Mutation trials on a minibinder against a nuclear transport factor 2 family protein

The target was a nuclear transport factor 2 family protein from Ferrovibrio.

Target sequence: MSRAVLDSYYAALRAGDFATLERLLTPDVCVQYDGPADVLPWSGRHDGFAGYRRFLTLVREALELVEMVPDATVTEGEWIVMMGRGVWRARSSGREIRVGSTNAFRFRDGLIAEYRVYTDTAAFAALLSSQ

Starting binder sequence: MEYTKTRDDGSKLSASIYSLDDDGNIASLMVSYTAPNGRMRFKEVPYKDGKIDDDLADKFFDRYNLKDPEYKKELLKLAEKAIKEFKKQ

This is the structural model for those sequences.
Amino acid sequence: MSRAVLDSYYAALRAGDFATLERLLTPDVCVQYDGPADVLPWSGRHDGFAGYRRFLTLVREALELVEMVPDATVTEGEWIVMMGRGVWRARSSGREIRVGSTNAFRFRDGLIAEYRVYTDTAAFAALLSSQ
Amino acid sequence: MEYTKTRDDGSKLSASIYSLDDDGNIASLMVSYTAPNGRMRFKEVPYKDGKIDDDLADKFFDRYNLKDPEYKKELLKLAEKAIKEFKKQ
């Protein structure tokens, strides 16, 4: 059930399908990304679908996902936690980094109610800094 | 909508409309290749004049040493389907 929702979520994400993304999220969905907001403007807490969409748009404007290797998926209570390794490209410079990430999804009534991202924000900050 | 072809070796090719311009016309597609071991590779390719950027599609496969010309042929079929179905809406 919830794994199928994640499969649909990632398909909608790859297709830029915001209508489907909205249907897969609870109205009060929360996105949390812990990072330095002055360099990674999508950092912080984002509430509702409008917040989710702004989060996603800011990331997509700055970065392109090039590769993803799924390493593990852990399920605990309402949570599905996906661990993987990715290659990301900065659109501004064409430079790439390889980082691990953990994407945690909390479900309520079969929909995504919370999304937390844990990754190497220092590497992303260095990638996007104009030194 | 994402359009996918699973190949005989268990790998997958996919294409989807990814972004639109301010007028609602197709601006880019997302194309992807997933190896049999699950490693996924993605590329946003611009769309102009009824087709995707052919050179970027070539570079996508070259980056990963995917030399069989059927990869590109199959990917282009998926892209054409995604474009056609989008335009029906």

All structures, and all verdicts on whether binding rose, fell or held steady, were computed rather than measured.

Trial 1 made M40Y+F42M in the starting binder, the first incumbent. M40 lay against target M68 and P70, and F42 against target R14, L65 and E67. The pair was predicted to weaken binding. Their backbone hydrogen bonds to target M68 and V66 survived, but they packed only against M68 and L65, and binder Y64 lost target E67. Thinner packing was the likely cost.

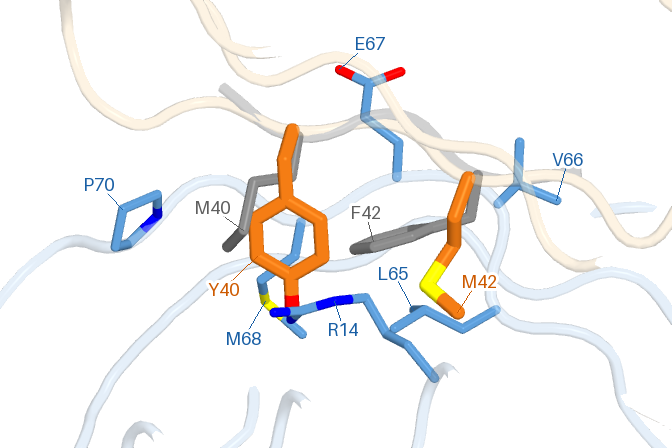
Binder M40Y+F42M near target R14, L65 to M68 and P70, with old side chains gray, new ones orange and target residues blue. Each close-up shows one of several predicted models, with close polar atoms joined by dashes; some don't hold up in repeat predictions, and the text doesn't count them.

Trial 2 was K5Y+Y18F+R39N. K5 had no steady partner, Y18 touched target R14 and hydrogen-bonded to target R60, and R39 met target V69 and formed a salt bridge with target E67. Predicted binding was essentially unchanged, so the incumbent stayed. F18 still touched both arginines, suggesting a dispensable hydroxyl. N39 kept V69, while binder R63 picked up E67, perhaps compensating.

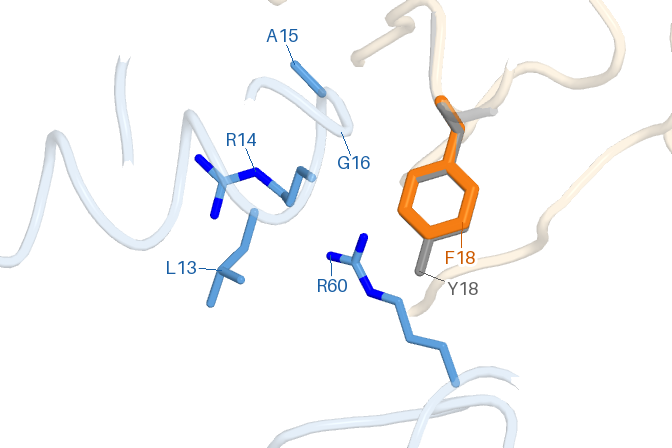
Binder Y18F beside target R14 and R60.

Trial 3 combined E2Q+M40L+R63Y. E2 and R63 formed salt bridges with target R14 and E96 respectively, and M40 met target M68 and P70. The predicted effect was strongly negative. The variant could not be placed reliably on the target, so losing the salt bridges was only a possible cause.

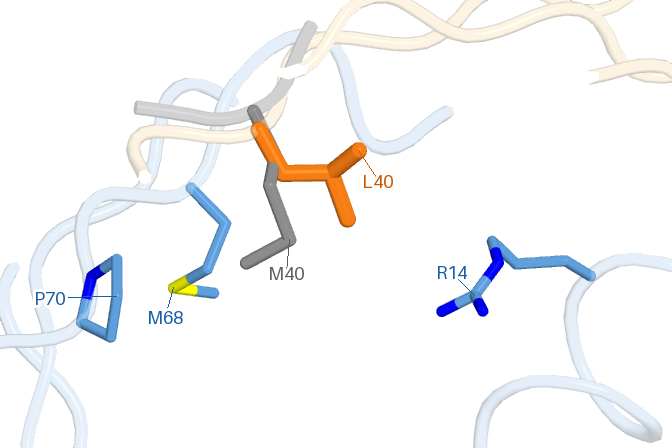
Binder M40L, laid onto the incumbent's pose, near target R14, M68 and P70.

Trial 4, Y18D+Y64F, replaced the tyrosines that hydrogen-bonded to target R60 and E67 respectively. It was predicted to impair binding. D18 only grazed target R14, G16 and R60, and F64 scarcely reached target V66 and E67. Aspartate's charge suited the arginines, but it was probably too short to replace a ring lying against them.

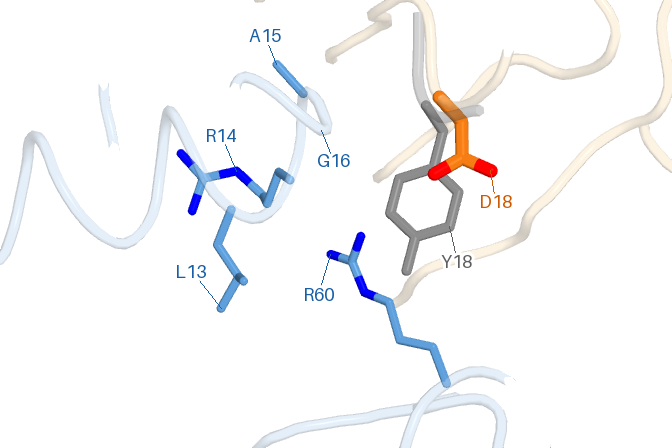
Binder Y18D near target R14, G16 and R60.

Trial 5 introduced Y18K+M40V+K43Y. Y18 rested against target R14 and R60, M40 against target M68 and P70, and K43 formed a salt bridge with target E64. Binding was predicted to weaken sharply, and no trustworthy complex emerged. A lysine facing arginines and a lost salt bridge were both plausible liabilities.

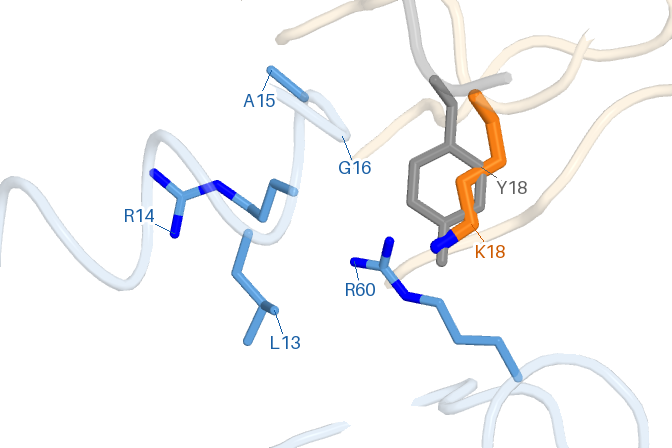
Binder Y18K with target R14 and R60.

Trial 6 tested S16F+R41I+E44Y. S16 touched target A15 and hydrogen-bonded to the target R14 backbone, and R41 leaned on target E67. E44 had a backbone hydrogen bond to target E64 and a salt bridge with target R91. The set was predicted to impair binding severely. F16 touched R14 and A15 and I41 kept E67, but Y44 merely rested against E64. Binder E2 and Y18 also lost their packing against R14, suggesting crowding by F16 alongside the lost polar bonds.

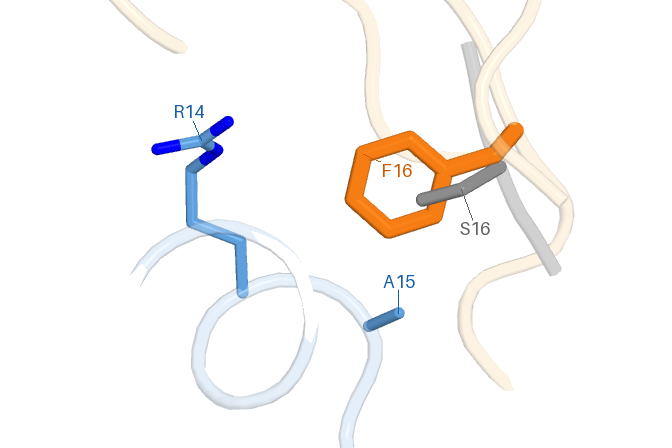
Binder S16F beside target R14 and A15.

Trial 7 was E2Y+K43R+R63Q, at positions that formed salt bridges with target R14, E64 and E96 respectively. The predicted effect was large and negative. Y2 lay against target A11 and R14, R43 sat near the like-charged target R89, and Q63 just brushed R89. The loss of those bridges probably mattered; even arginine, which kept the charge of K43, did not keep its pairing.

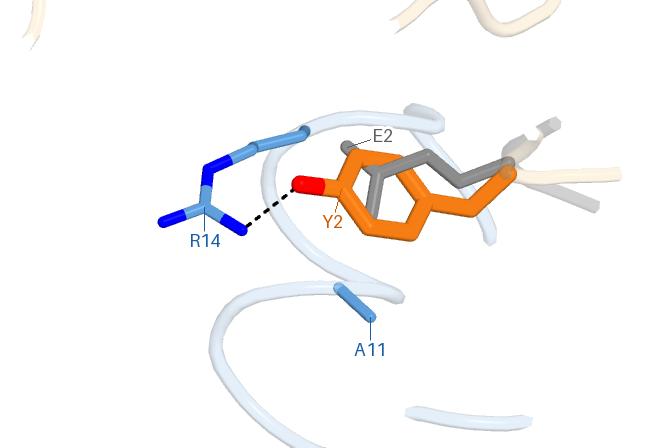
Binder E2Y beside target A11 and R14.

Trial 8 made K43G+F60W+E85D. Of these binder residues, only K43 had a steady partner, target E64. The mutations were predicted to weaken binding. None of the new residues held a contact, and binder E44 lost its backbone hydrogen bond to E64. Glycine may have loosened the strand besides removing a salt bridge.

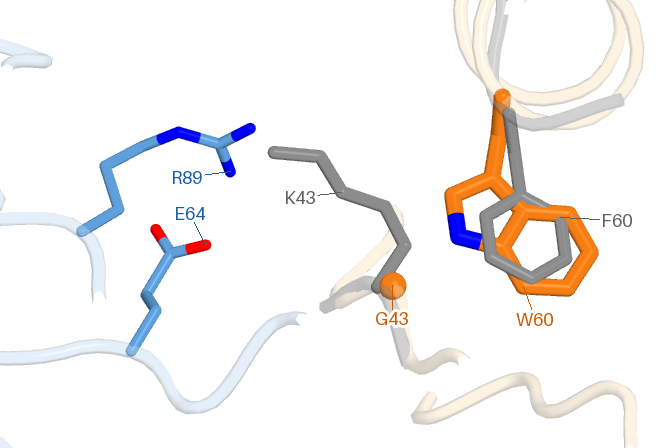
Binder K43G+F60W with target E64 and R89.

Trial 9 tested R39T+Y64W. R39 paired with target E67 and touched target V69, but sat near the positive target residues R85 and R98. Y64 hydrogen-bonded to E67. The pair was predicted to strengthen binding and became the incumbent. T39 nestled against E67 and V69, and W64 covered target V66 and E67. Broader packing by the indole and less charge repulsion may both have helped, although removing R39 had brought no net gain in trial 2.

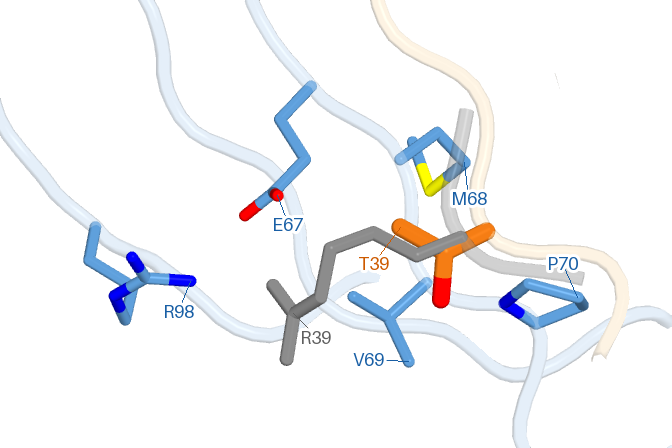
Binder R39T near target E67, V69 and R98.

Trial 10 applied M40Q+F42L to this incumbent, in which M40 touched target M68 and F42 touched target R14 and L65. The predicted effect was neutral, and neither mutation was kept. Both backbone hydrogen bonds persisted, Q40 reached R14, and L42 retained R14 and L65. An aromatic ring at position 42 therefore seemed optional in this setting.

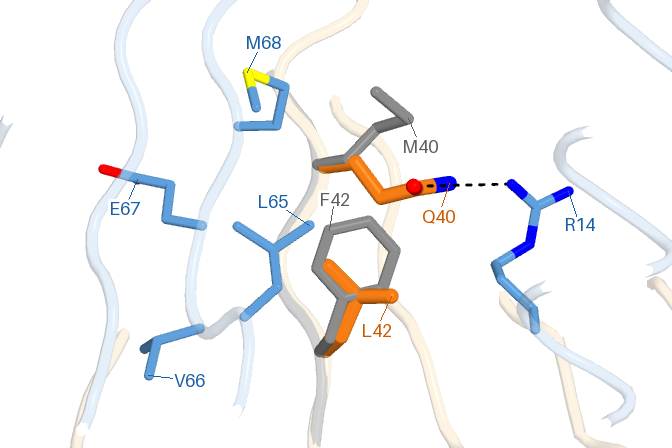
Binder M40Q+F42L near target R14 and L65 to M68.

Trial 11 was S16A+S32T+F61L. S16 touched target A15 and bonded to the target R14 backbone, while S32 and F61 had no steady contact. Binding was predicted to improve, and all three mutations were carried forward. A16 kept A15 without the hydrogen bond, T32 grazed R14, and L61 made no lasting contact. Binder M40 shifted its packing from target M68 to R14, and binder F42 gained M68. A snugger fit around R14 was plausible, though no single mutation could be credited.

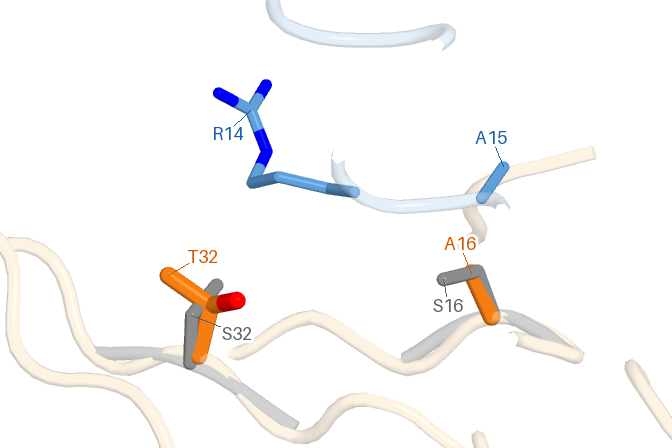
Binder S16A+S32T beside target R14 and A15.

Trial 12, I52V+D58N+K88A, changed loop and helix residues with no steady target contact. Binding was predicted to stay about the same, and the incumbent stood. The replacements did not engage the target either, which probably explained the result.

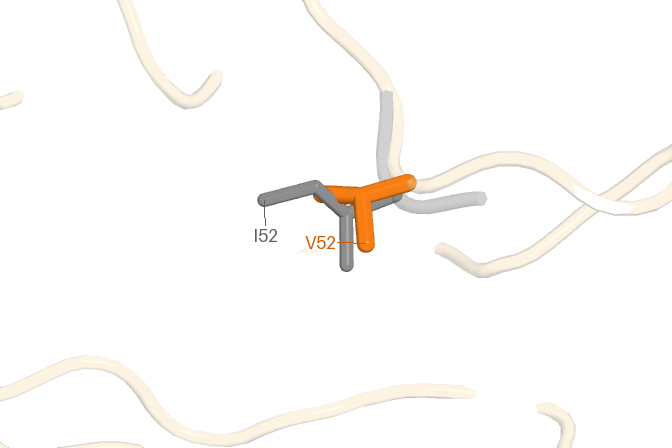
Binder I52V, with no target residue near enough to draw.

Trial 13 made M30Q+E44M. M30 lay against target R14, and E44 bonded to target E64 and R91. The pair was predicted to weaken binding greatly. Q30 hardly reached R14, and M44 exchanged its former bonds for a backbone hydrogen bond with target V66. Binder Y18 lost R14 and binder K43 lost its bridge to E64, suggesting that both the R14 patch and the charged end of the strand were disturbed.

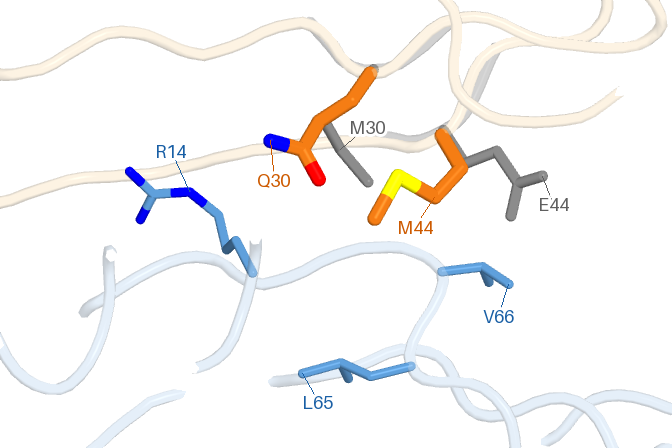
Binder M30Q+E44M near target R14, L65 and V66, with the old binder laid onto the new pose.

Trial 14 combined Y18E+R41Y+F42V. Y18 touched target R14 and R60, R41 by now had a salt bridge with target E67, and F42 spanned target R14, L65, E67 and M68. The predicted effect was strongly negative. E18 gained a salt bridge with R60, but Y41 only rested on E67 and V42 packed against L65 alone. Binder M30 and M40 also lost R14. The new charge pair apparently could not offset these losses.

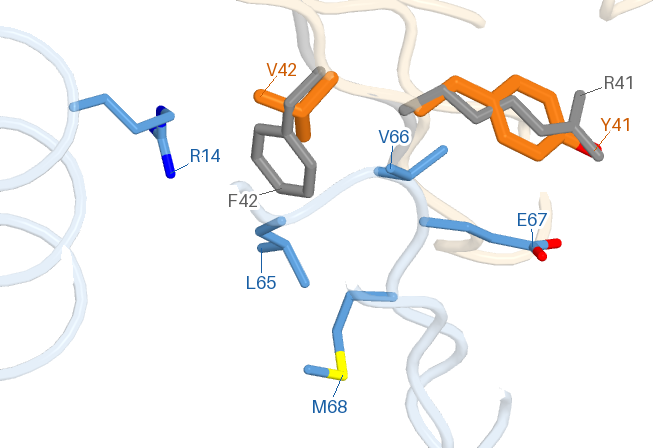
Binder R41Y+F42V near target R14 and L65 to M68.

Trial 15, Y18F+M40V+F42W, altered residues that all touched target R14. It was predicted to impair binding heavily. F18 lost the hydrogen bond to target R60, V40 kept only its backbone bond to target M68, and W42 retained every partner of F42. The contacts did not explain so large a drop, though tryptophan's bulk or valine's short reach might have contributed.

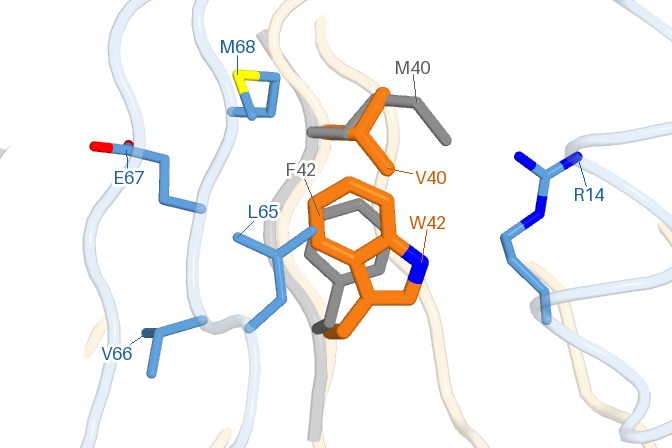
Binder M40V+F42W beside target R14 and L65 to M68.

Trial 16 was N37D+F42D. N37, in a loop, skimmed target P70, while F42 sat among target R14, L65, E67 and M68. The predicted effect was negative. D37 still skimmed P70, but D42 retained only the backbone bond to target V66. A small charged side chain probably left this largely nonpolar spot unfilled.

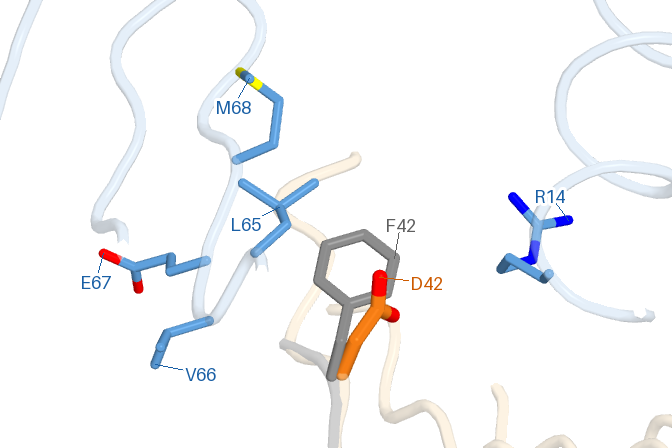
Binder F42D near target R14 and L65 to M68.

Trial 17 tested Y18F+D22E. Y18 contacted target R14 and R60, and the loop residue D22 had no steady partner. Binding was predicted to hold roughly level, and the incumbent was retained. F18 lay against both arginines without the hydrogen bond, again implying that the ring mattered more than the hydroxyl.

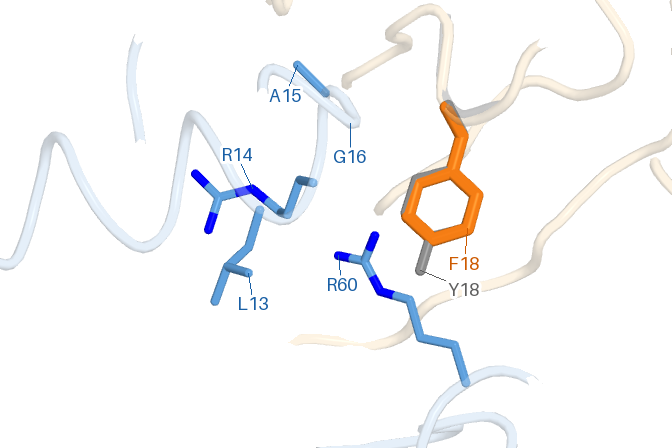
Binder Y18F with target L13 to G16 and R60.

Trial 18 introduced A16E+F42L+K43T. A16 touched target A15, F42 met target R14, L65, E67 and M68, and K43 paired with target E64. Binding was predicted to weaken drastically, with no dependable bound arrangement to inspect. Since L42 had been tolerated in trial 10, suspicion fell on the larger, charged E16 or the loss of K43.

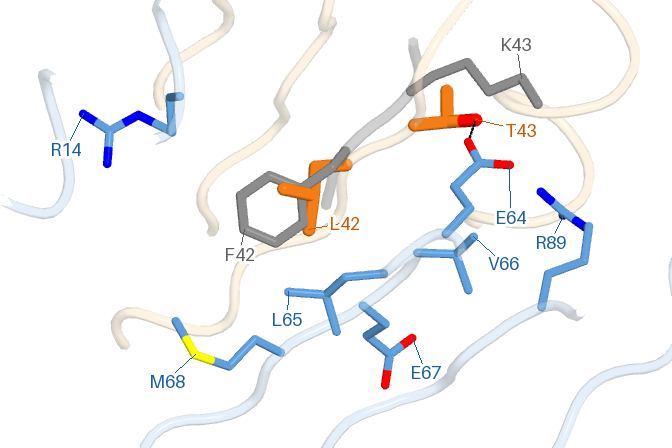
Binder F42L+K43T near target R14, E64 to M68 and R89.

The best design was the incumbent from trial 11, carrying S16A+S32T+R39T+F61L+Y64W. It was predicted to bind more strongly than the start, with a confidently modelled interface.

Final binder sequence: MEYTKTRDDGSKLSAAIYSLDDDGNIASLMVTYTAPNGTMRFKEVPYKDGKIDDDLADKFLDRWNLKDPEYKKELLKLAEKAIKEFKKQ

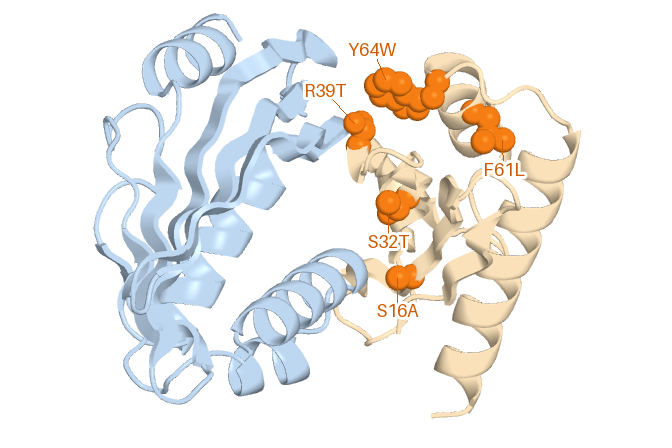
The final complex, with the target pale blue, the binder pale orange and side chains that differ from the start as orange spheres.

Overall, the predictions favored a binder strand paired along target E64 to M68 through the backbones of binder positions 40, 42 and 44, with binder E2, Y18, M30, M40 and F42 gathered around target R14. They favored an aromatic ring at binder position 18, a small residue at 16 and phenylalanine at 42, where leucine was tolerated alongside glutamine at 40. Threonine at 39 and tryptophan at 64 were favored as a pair, covering target V66, E67 and V69. The preferred design also matched charges, joining binder E2, R41, K43, E44 and R63 to target R14, E67, E64, R91 and E96 respectively.

The predictions disfavored variants with a charge at binder position 18, a large residue at 16, methionine, valine, aspartate or tryptophan at 42, tyrosine, leucine or valine at 40, or replacements of those salt-bridging residues. Because every trial changed several residues, these preferences were inferred from combinations.